We start with a 93-residue helical minibinder that lies against mitochondrial glutaredoxin-2, mainly through its third and fourth helices. Nothing here has been tested at the bench: structures and binding effects alike are computed.

The target sequence: MGNSVSTVGLSNDTAANQIQEIISDNCVVIFSKTTCPYCNMAKKLFEDMNINYTAVELDINTNGSQFQDILEQMTGGRTVPRVFVNGTFVGGATDTKRLHEEGKLLPLVHQCQVKGKTQTAM

The starting binder: SFKALARRLAASMNLNELAQLILKLIRYLKVRDGDESEYRNFREEFMAKYNDPSLSLDEKRFEAEMILEYLVEQVGSEEEVRRIYNEVKAENQ

Binder helix 3 sits over target Pro37, Tyr38 and Met41. Helix 4 spans a wider surface, from target Asn40 and Lys44, across Met41 and Tyr38, to Thr94, Lys97, Arg98 and Glu101. From helix 1, binder Lys3 forms a salt bridge with target Asp48. Each design is made from, and compared with, the best one so far, which we call the parent.

We begin with E38W/E63Y/M66D/E73Q. Binder Glu63 hydrogen-bonds to target Tyr38 and Thr94, and Met66 rests against both, plus Met41 and Lys97. Binder Glu73 pairs with target Lys44, while Glu38 grazes Thr35 and Pro37. Predicted affinity decreases sharply, and no reliable pose emerges. Burying a charge at position 66 is a plausible cause, though the four effects cannot be separated.

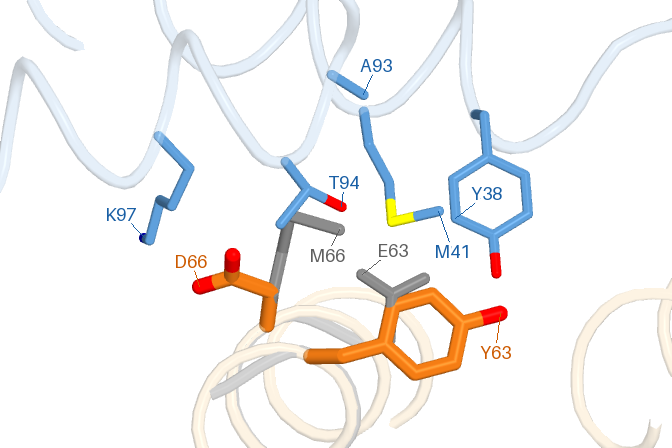
M66D and E63Y on the parent's pose, with old side chains gray, new ones orange, and target Tyr38, Met41, Thr94 and Lys97 blue. Dashes in these pictures mark polar contacts in a single prediction; some don't hold up in repeat predictions, and the text doesn't count them.

In K3M/F62S/I67L/Y70F, we replace the partner of target Asp48 and three packing residues: binder Phe62 covers target Thr94, Lys97, Arg98 and Glu101, Ile67 meets Tyr38 and Met41, and Tyr70 meets Asn40 and Met41. The set is predicted to destabilize the complex greatly, leaving the binder's placement uncertain. Serine may be too small to stand in for the ring, and the salt bridge may be missed too.

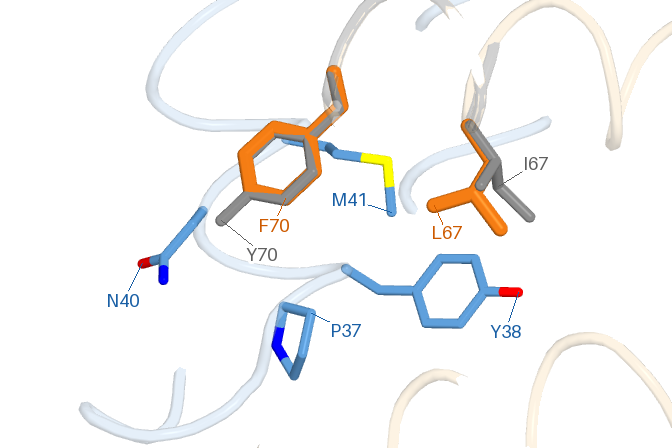
Y70F and I67L on the parent's pose, near target Tyr38, Asn40 and Met41.

Now take E45M alone, in helix 3, where the glutamate leans on target Tyr38. Predicted affinity increases substantially, and this design becomes the parent. Binder Met45 reaches both Pro37 and Tyr38 of the target, and binder Tyr70 gains contact with target Lys44. A flexible, nonpolar chain probably suits the proline and tyrosine rings better than a carboxylate, which is costly to strip of water.

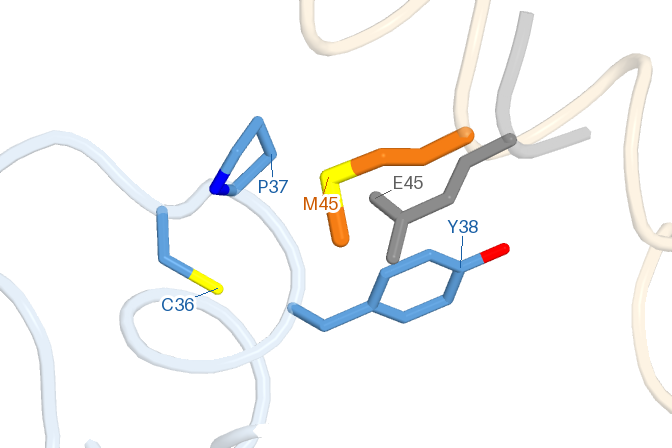
E45M beside target Cys36, Pro37 and Tyr38.

E63D shortens the acid that hydrogen-bonds to target Tyr38 and Thr94. This substitution is predicted to destabilize the complex. Yet both bonds survive, binder Asp58 gains a salt bridge to target Arg98, and binder Met66 reaches target Ala93. The contacts do not explain the loss.

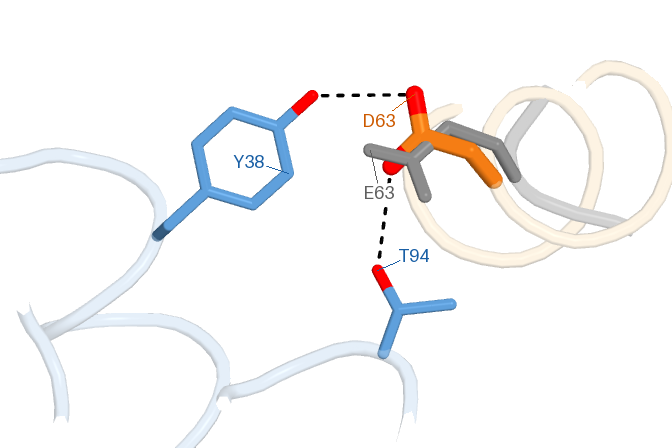
E63D with target Tyr38 and Thr94.

Next comes R8E/F42A/M45Q/Y70F. Binder Arg8 has no regular partner, but Phe42 lies on target Pro37 and Met41, Met45 on Pro37 and Tyr38, and Tyr70 on Asn40, Met41 and Lys44. We see a large decrease in predicted affinity, with no dependable pose. Thinning the nonpolar cover over target Pro37 from two positions may be responsible.

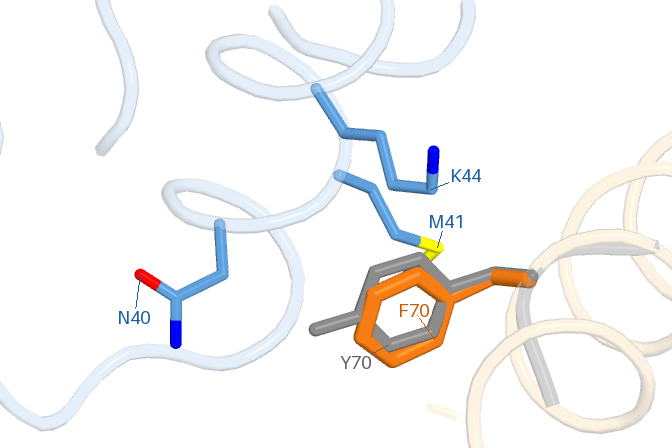
Y70F on the parent's pose, beside target Asn40, Met41 and Lys44.

D35N/F42A/N51E/Y70F repeats the two aromatic substitutions around target Met41 and alters binder Asp35 and Asn51, neither in lasting contact with the target. Strong destabilization is predicted, and the binder finds no clear position. Keeping binder Met45 is evidently not enough.

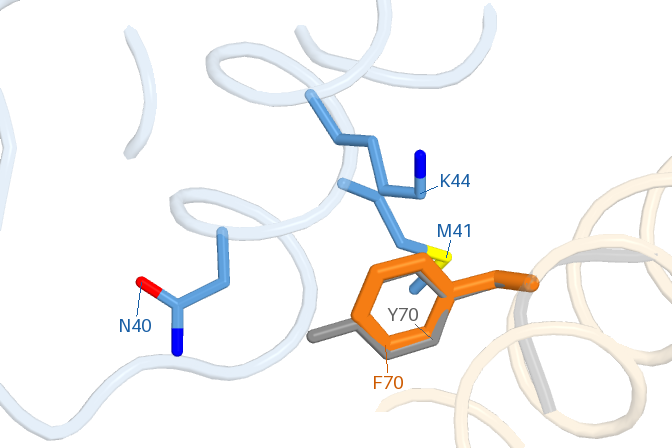
Target Asn40, Met41 and Lys44 around Y70F, overlaid on the parent's pose.

What does F42A do by itself, taking the ring off target Pro37 and Met41? Predicted affinity decreases steeply, and the pose is unresolved. A methyl group presumably cannot fill that space, so this substitution could be sufficient to explain the previous two results.

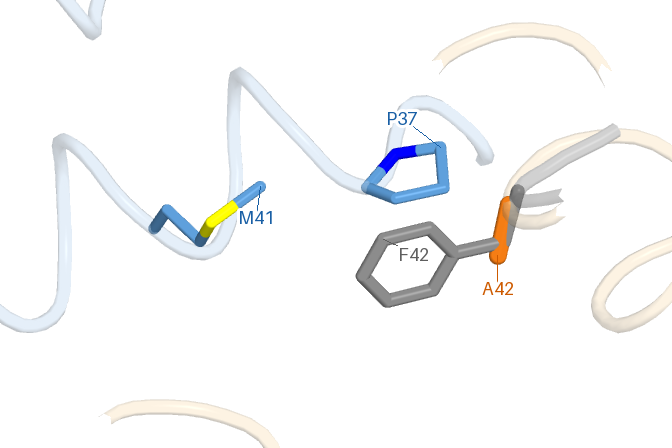
F42A on the parent's pose, facing target Pro37 and Met41.

With F46D/F62Y/E63W/E73Q, we alter binder Phe46, which skims target Tyr38, and Phe62, which lies along the target helix bearing Thr94. We also replace the acids that bond to target Tyr38, Thr94 and Lys44. The complex is predicted to be far less stable, with no trustworthy pose. Tryptophan may crowd the polar site at position 63, among other possibilities.

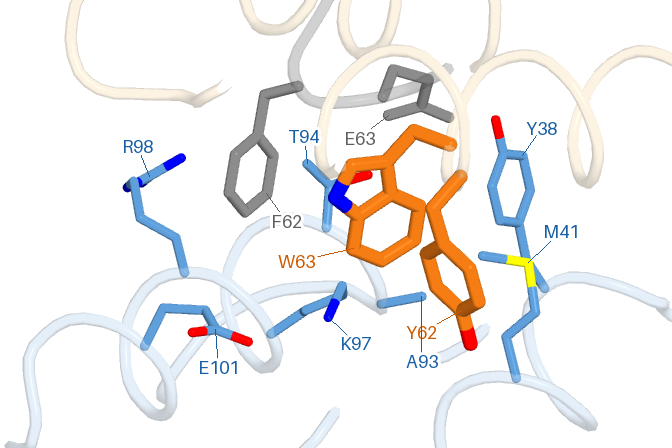
E63W and F62Y near target Tyr38, Thr94, Lys97, Arg98 and Glu101.

M45Q puts an amide in place of the methionine on target Pro37 and Tyr38. Predicted affinity decreases. Binder Gln45 keeps only target Tyr38, and binder Tyr70 loses target Lys44, much as in the starting design. Since the two side chains are similar in length, polarity is the likely problem.

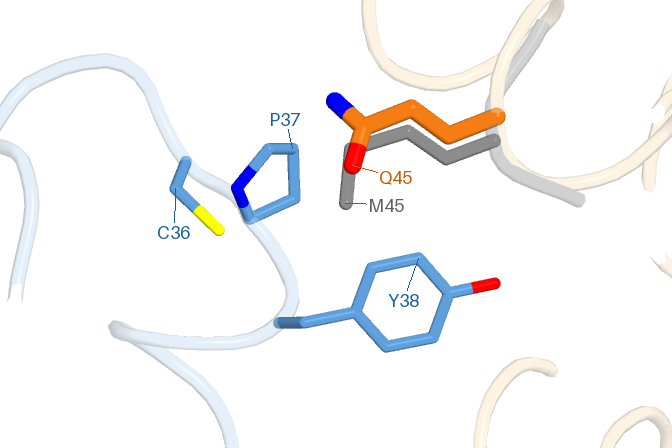
M45Q next to target Cys36, Pro37 and Tyr38.

Consider R7K/F42A/K49R/Y50M. Besides the ring on target Pro37 and Met41, it replaces binder Arg7, which pairs with target Glu101 near Lys97. Binder Lys49 brushes target Tyr38 and Thr94, and binder Tyr50 has no steady partner. The combination is predicted to destabilize the complex. Binder Lys7 loses the salt bridge, and Ala42 touches only target Pro37, both plausible costs. Why the loss is milder than with F42A alone is unclear.

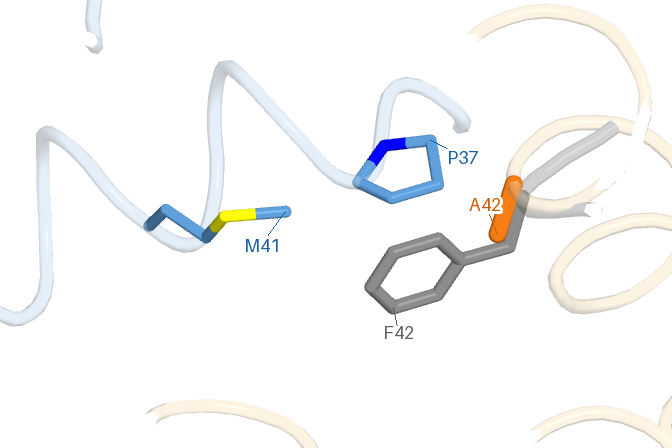
F42A opposite target Pro37 and Met41.

M45F offers target Pro37 and Tyr38 an aromatic ring instead of methionine. The decrease in predicted affinity is large. Binder Phe45 touches only target Tyr38, which gains packing from binder Phe42 but loses it from Glu63 and Met66. The salt bridge to target Glu101 also goes. Nonpolar character alone seems insufficient here, perhaps because a rigid ring cannot bend to fit.

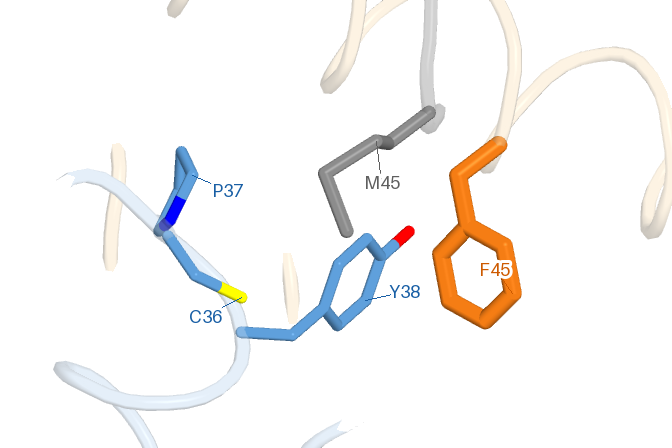
M45F with target Cys36, Pro37 and Tyr38.

E38H/M45Y/Y70D/E73Y changes that same methionine, the glutamate grazing target Thr35 and Asn40, and both binder residues that lie on target Lys44. It is predicted to destabilize the complex severely, and no convincing pose remains. A ring at 45, a charge at 70 and the missing acid at 73 could each contribute.

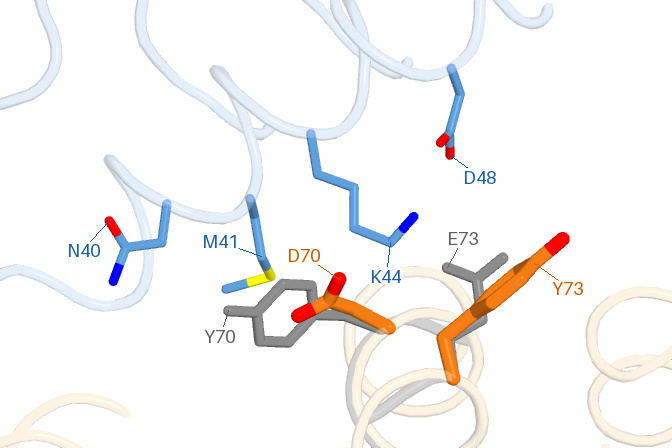
Y70D and E73Y on the parent's pose, near target Asn40, Met41, Lys44 and Asp48.

Y70S keeps a hydroxyl but removes the ring lying across target Asn40, Met41 and Lys44. Predicted affinity decreases greatly, and the binder cannot be placed with confidence. The tyrosine's broad surface is probably what this edge needs.

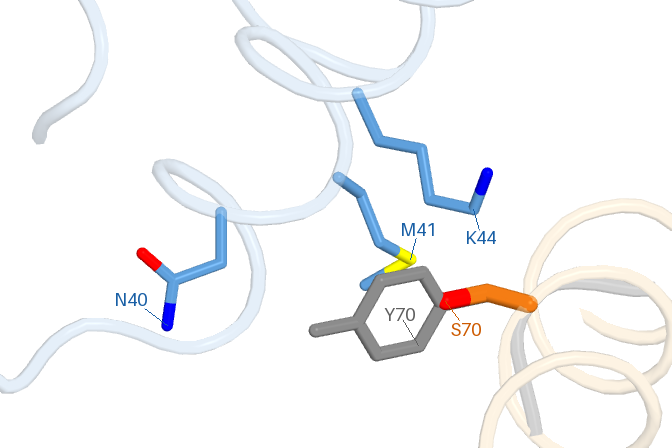
Y70S on the parent's pose, with target Asn40, Met41 and Lys44.

At the opposite edge, F62I swaps the ring on target Thr94, Lys97, Arg98 and Glu101 for a branched chain. Heavy destabilization is predicted, again without a settled pose. Those charged target residues have hydrocarbon stems, which a flat ring likely covers better than the shorter isoleucine.

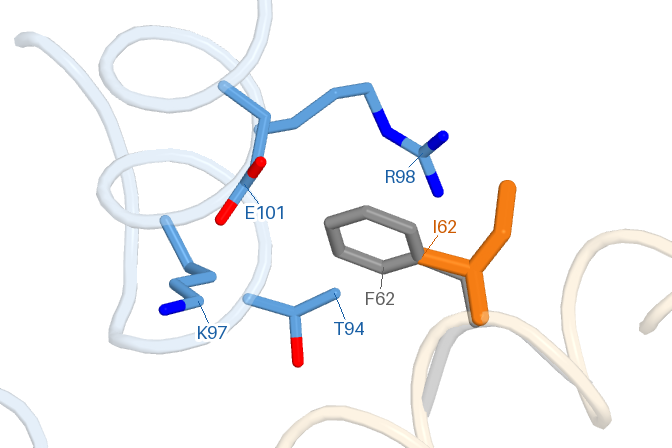
F62I on the parent's pose, against target Thr94, Lys97, Arg98 and Glu101.

F42A/M45H/L57E/M66F alters both residues over target Pro37, the noncontacting binder Leu57, and binder Met66, which sits on target Tyr38, Met41, Thr94 and Lys97. Here predicted affinity decreases. Binder Ala42 loses target Met41, His45 loses Pro37, and Glu63 lets go of Tyr38, while binder Phe66 trades target Tyr38 for Ala93. The damage is less than with F42A alone, so something may compensate, but we cannot say which substitution.

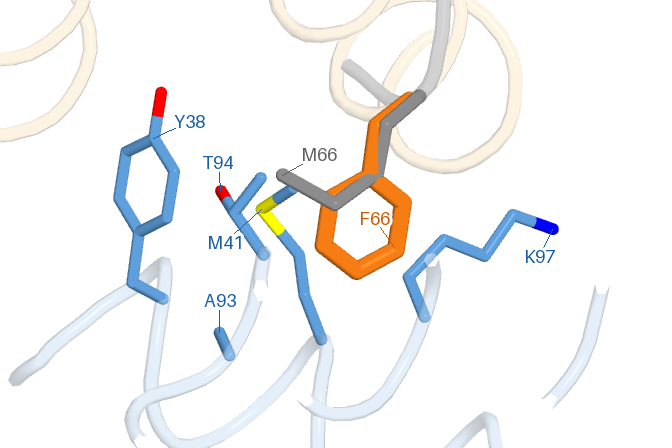
M66F among target Tyr38, Met41, Ala93, Thr94 and Lys97.

F42V/E63H/E73K/Q74G replaces the ring on target Pro37 and Met41, the acids bonded to target Tyr38, Thr94 and Lys44, and a glutamine just reaching that lysine. The predicted complex is much less stable, and its geometry is uncertain. Binder Lys73 may repel target Lys44, and glycine tends to loosen a helix.

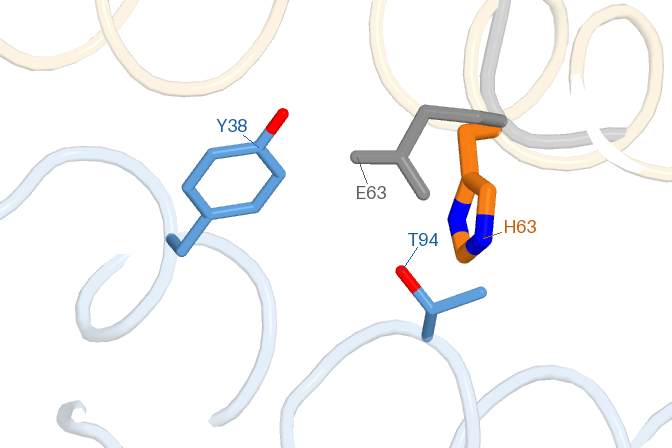
E63H on the parent's pose, beside target Tyr38 and Thr94.

F42V alone leaves a smaller hydrophobic group where the ring meets target Pro37 and Met41. Predicted affinity decreases markedly. Binder Val42 retains only target Pro37, and binder Glu63 and Tyr70 stop packing against target Tyr38 and Lys44, respectively. Like alanine, valine appears too short to reach target Met41.

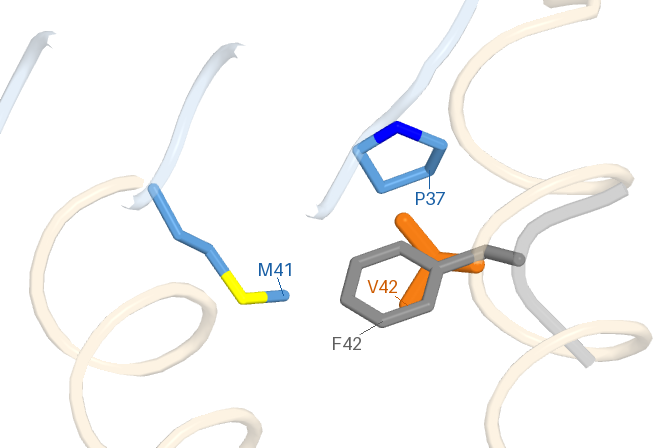
F42V near target Pro37 and Met41.

In S37V/E38F/E63D/M66F, binder Ser37 has no consistent contact and Glu38 only skims target Thr35 and Asn40, while binder Glu63 and Met66 both engage target Tyr38 and Thr94. These substitutions are predicted to stabilize the complex, giving us a new parent. Binder Phe38 covers target Thr35, Pro37 and Asn40, and Phe66 lies on Met41, Ala93, Thr94 and Lys97. Binder Asp63 keeps both hydrogen bonds, and Val37 remains without a partner. Nearby, binder Asn41 bonds to the backbone of target Thr35 and touches Pro37, and binder Lys49 settles on target Tyr38. The added packing may outweigh E63D, unfavorable on its own, but neither ring can take sole credit.

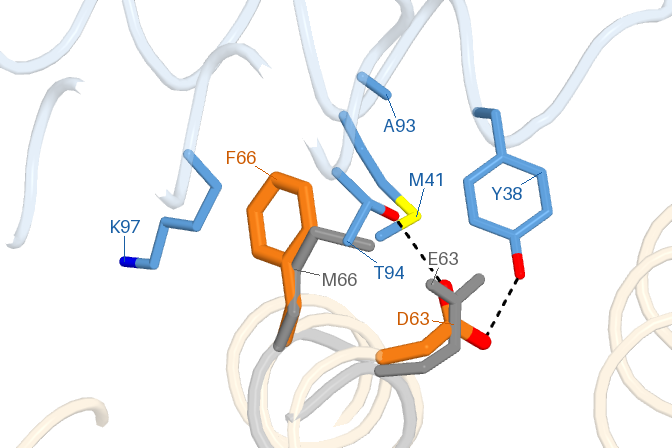
M66F and E63D with target Tyr38, Met41, Ala93, Thr94 and Lys97.

From this parent, F38Y/F42Y/F62Y/F66L adds hydroxyls to the two rings on target Pro37 and the ring by target Arg98, and shrinks the one spanning target Met41 and Ala93. Predicted affinity decreases sharply. The tyrosine at binder position 38 hydrogen-bonds to target Asn40, and binder Tyr62 to target Glu101 and the Arg98 backbone, but both lose packing. Binder Tyr42 and Leu66 lose target Met41, and the leucine also loses Ala93. The new bonds apparently do not repay the lost nonpolar contact.

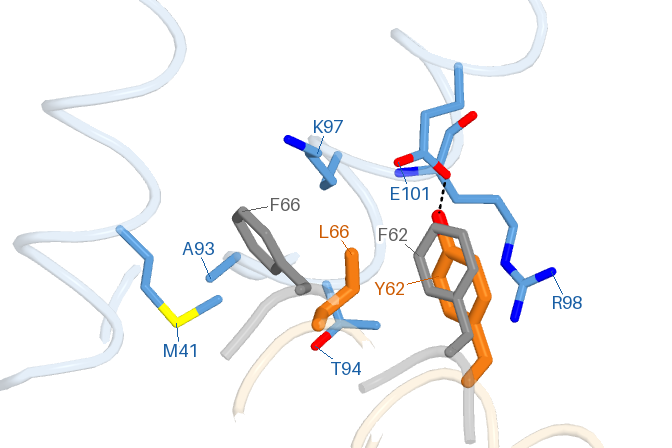
F62Y and F66L near target Met41, Ala93, Thr94, Lys97, Arg98 and Glu101.

The best design overall therefore carries S37V/E38F/E45M/E63D/M66F, and its predicted affinity is far above that of the start. Its sequence is: SFKALARRLAASMNLNELAQLILKLIRYLKVRDGDEVFYRNFREMFMAKYNDPSLSLDEKRFDAEFILEYLVEQVGSEEEVRRIYNEVKAENQ

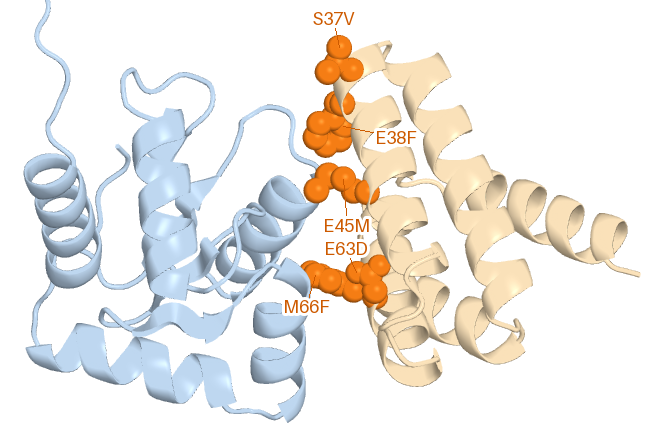
The whole final complex, with the target pale blue, the binder pale orange, and side chains that differ from the start as orange spheres.

So what does this target want? The predictions favor close nonpolar cover over its Pro37, Tyr38 and Met41, with aromatic rings on either flank. Single substitutions support a flexible methionine at binder position 45, phenylalanines at 42 and 62, and a large ring such as tyrosine at 70. Phenylalanines at 38 and 66 are favored as part of a combination. The best design also keeps an acid at 63 for target Tyr38 and Thr94, and salt bridges from binder Lys3, Glu69 and Glu73 to target Asp48, Lys97 and Lys44, though no design isolates the worth of those bridges.

The predictions disfavor shrinking the rings at 42, 62 or 70, and putting a polar residue or a rigid ring at 45. More tentatively, they argue against a charge at 66, and against giving up packing in exchange for extra hydrogen bonds.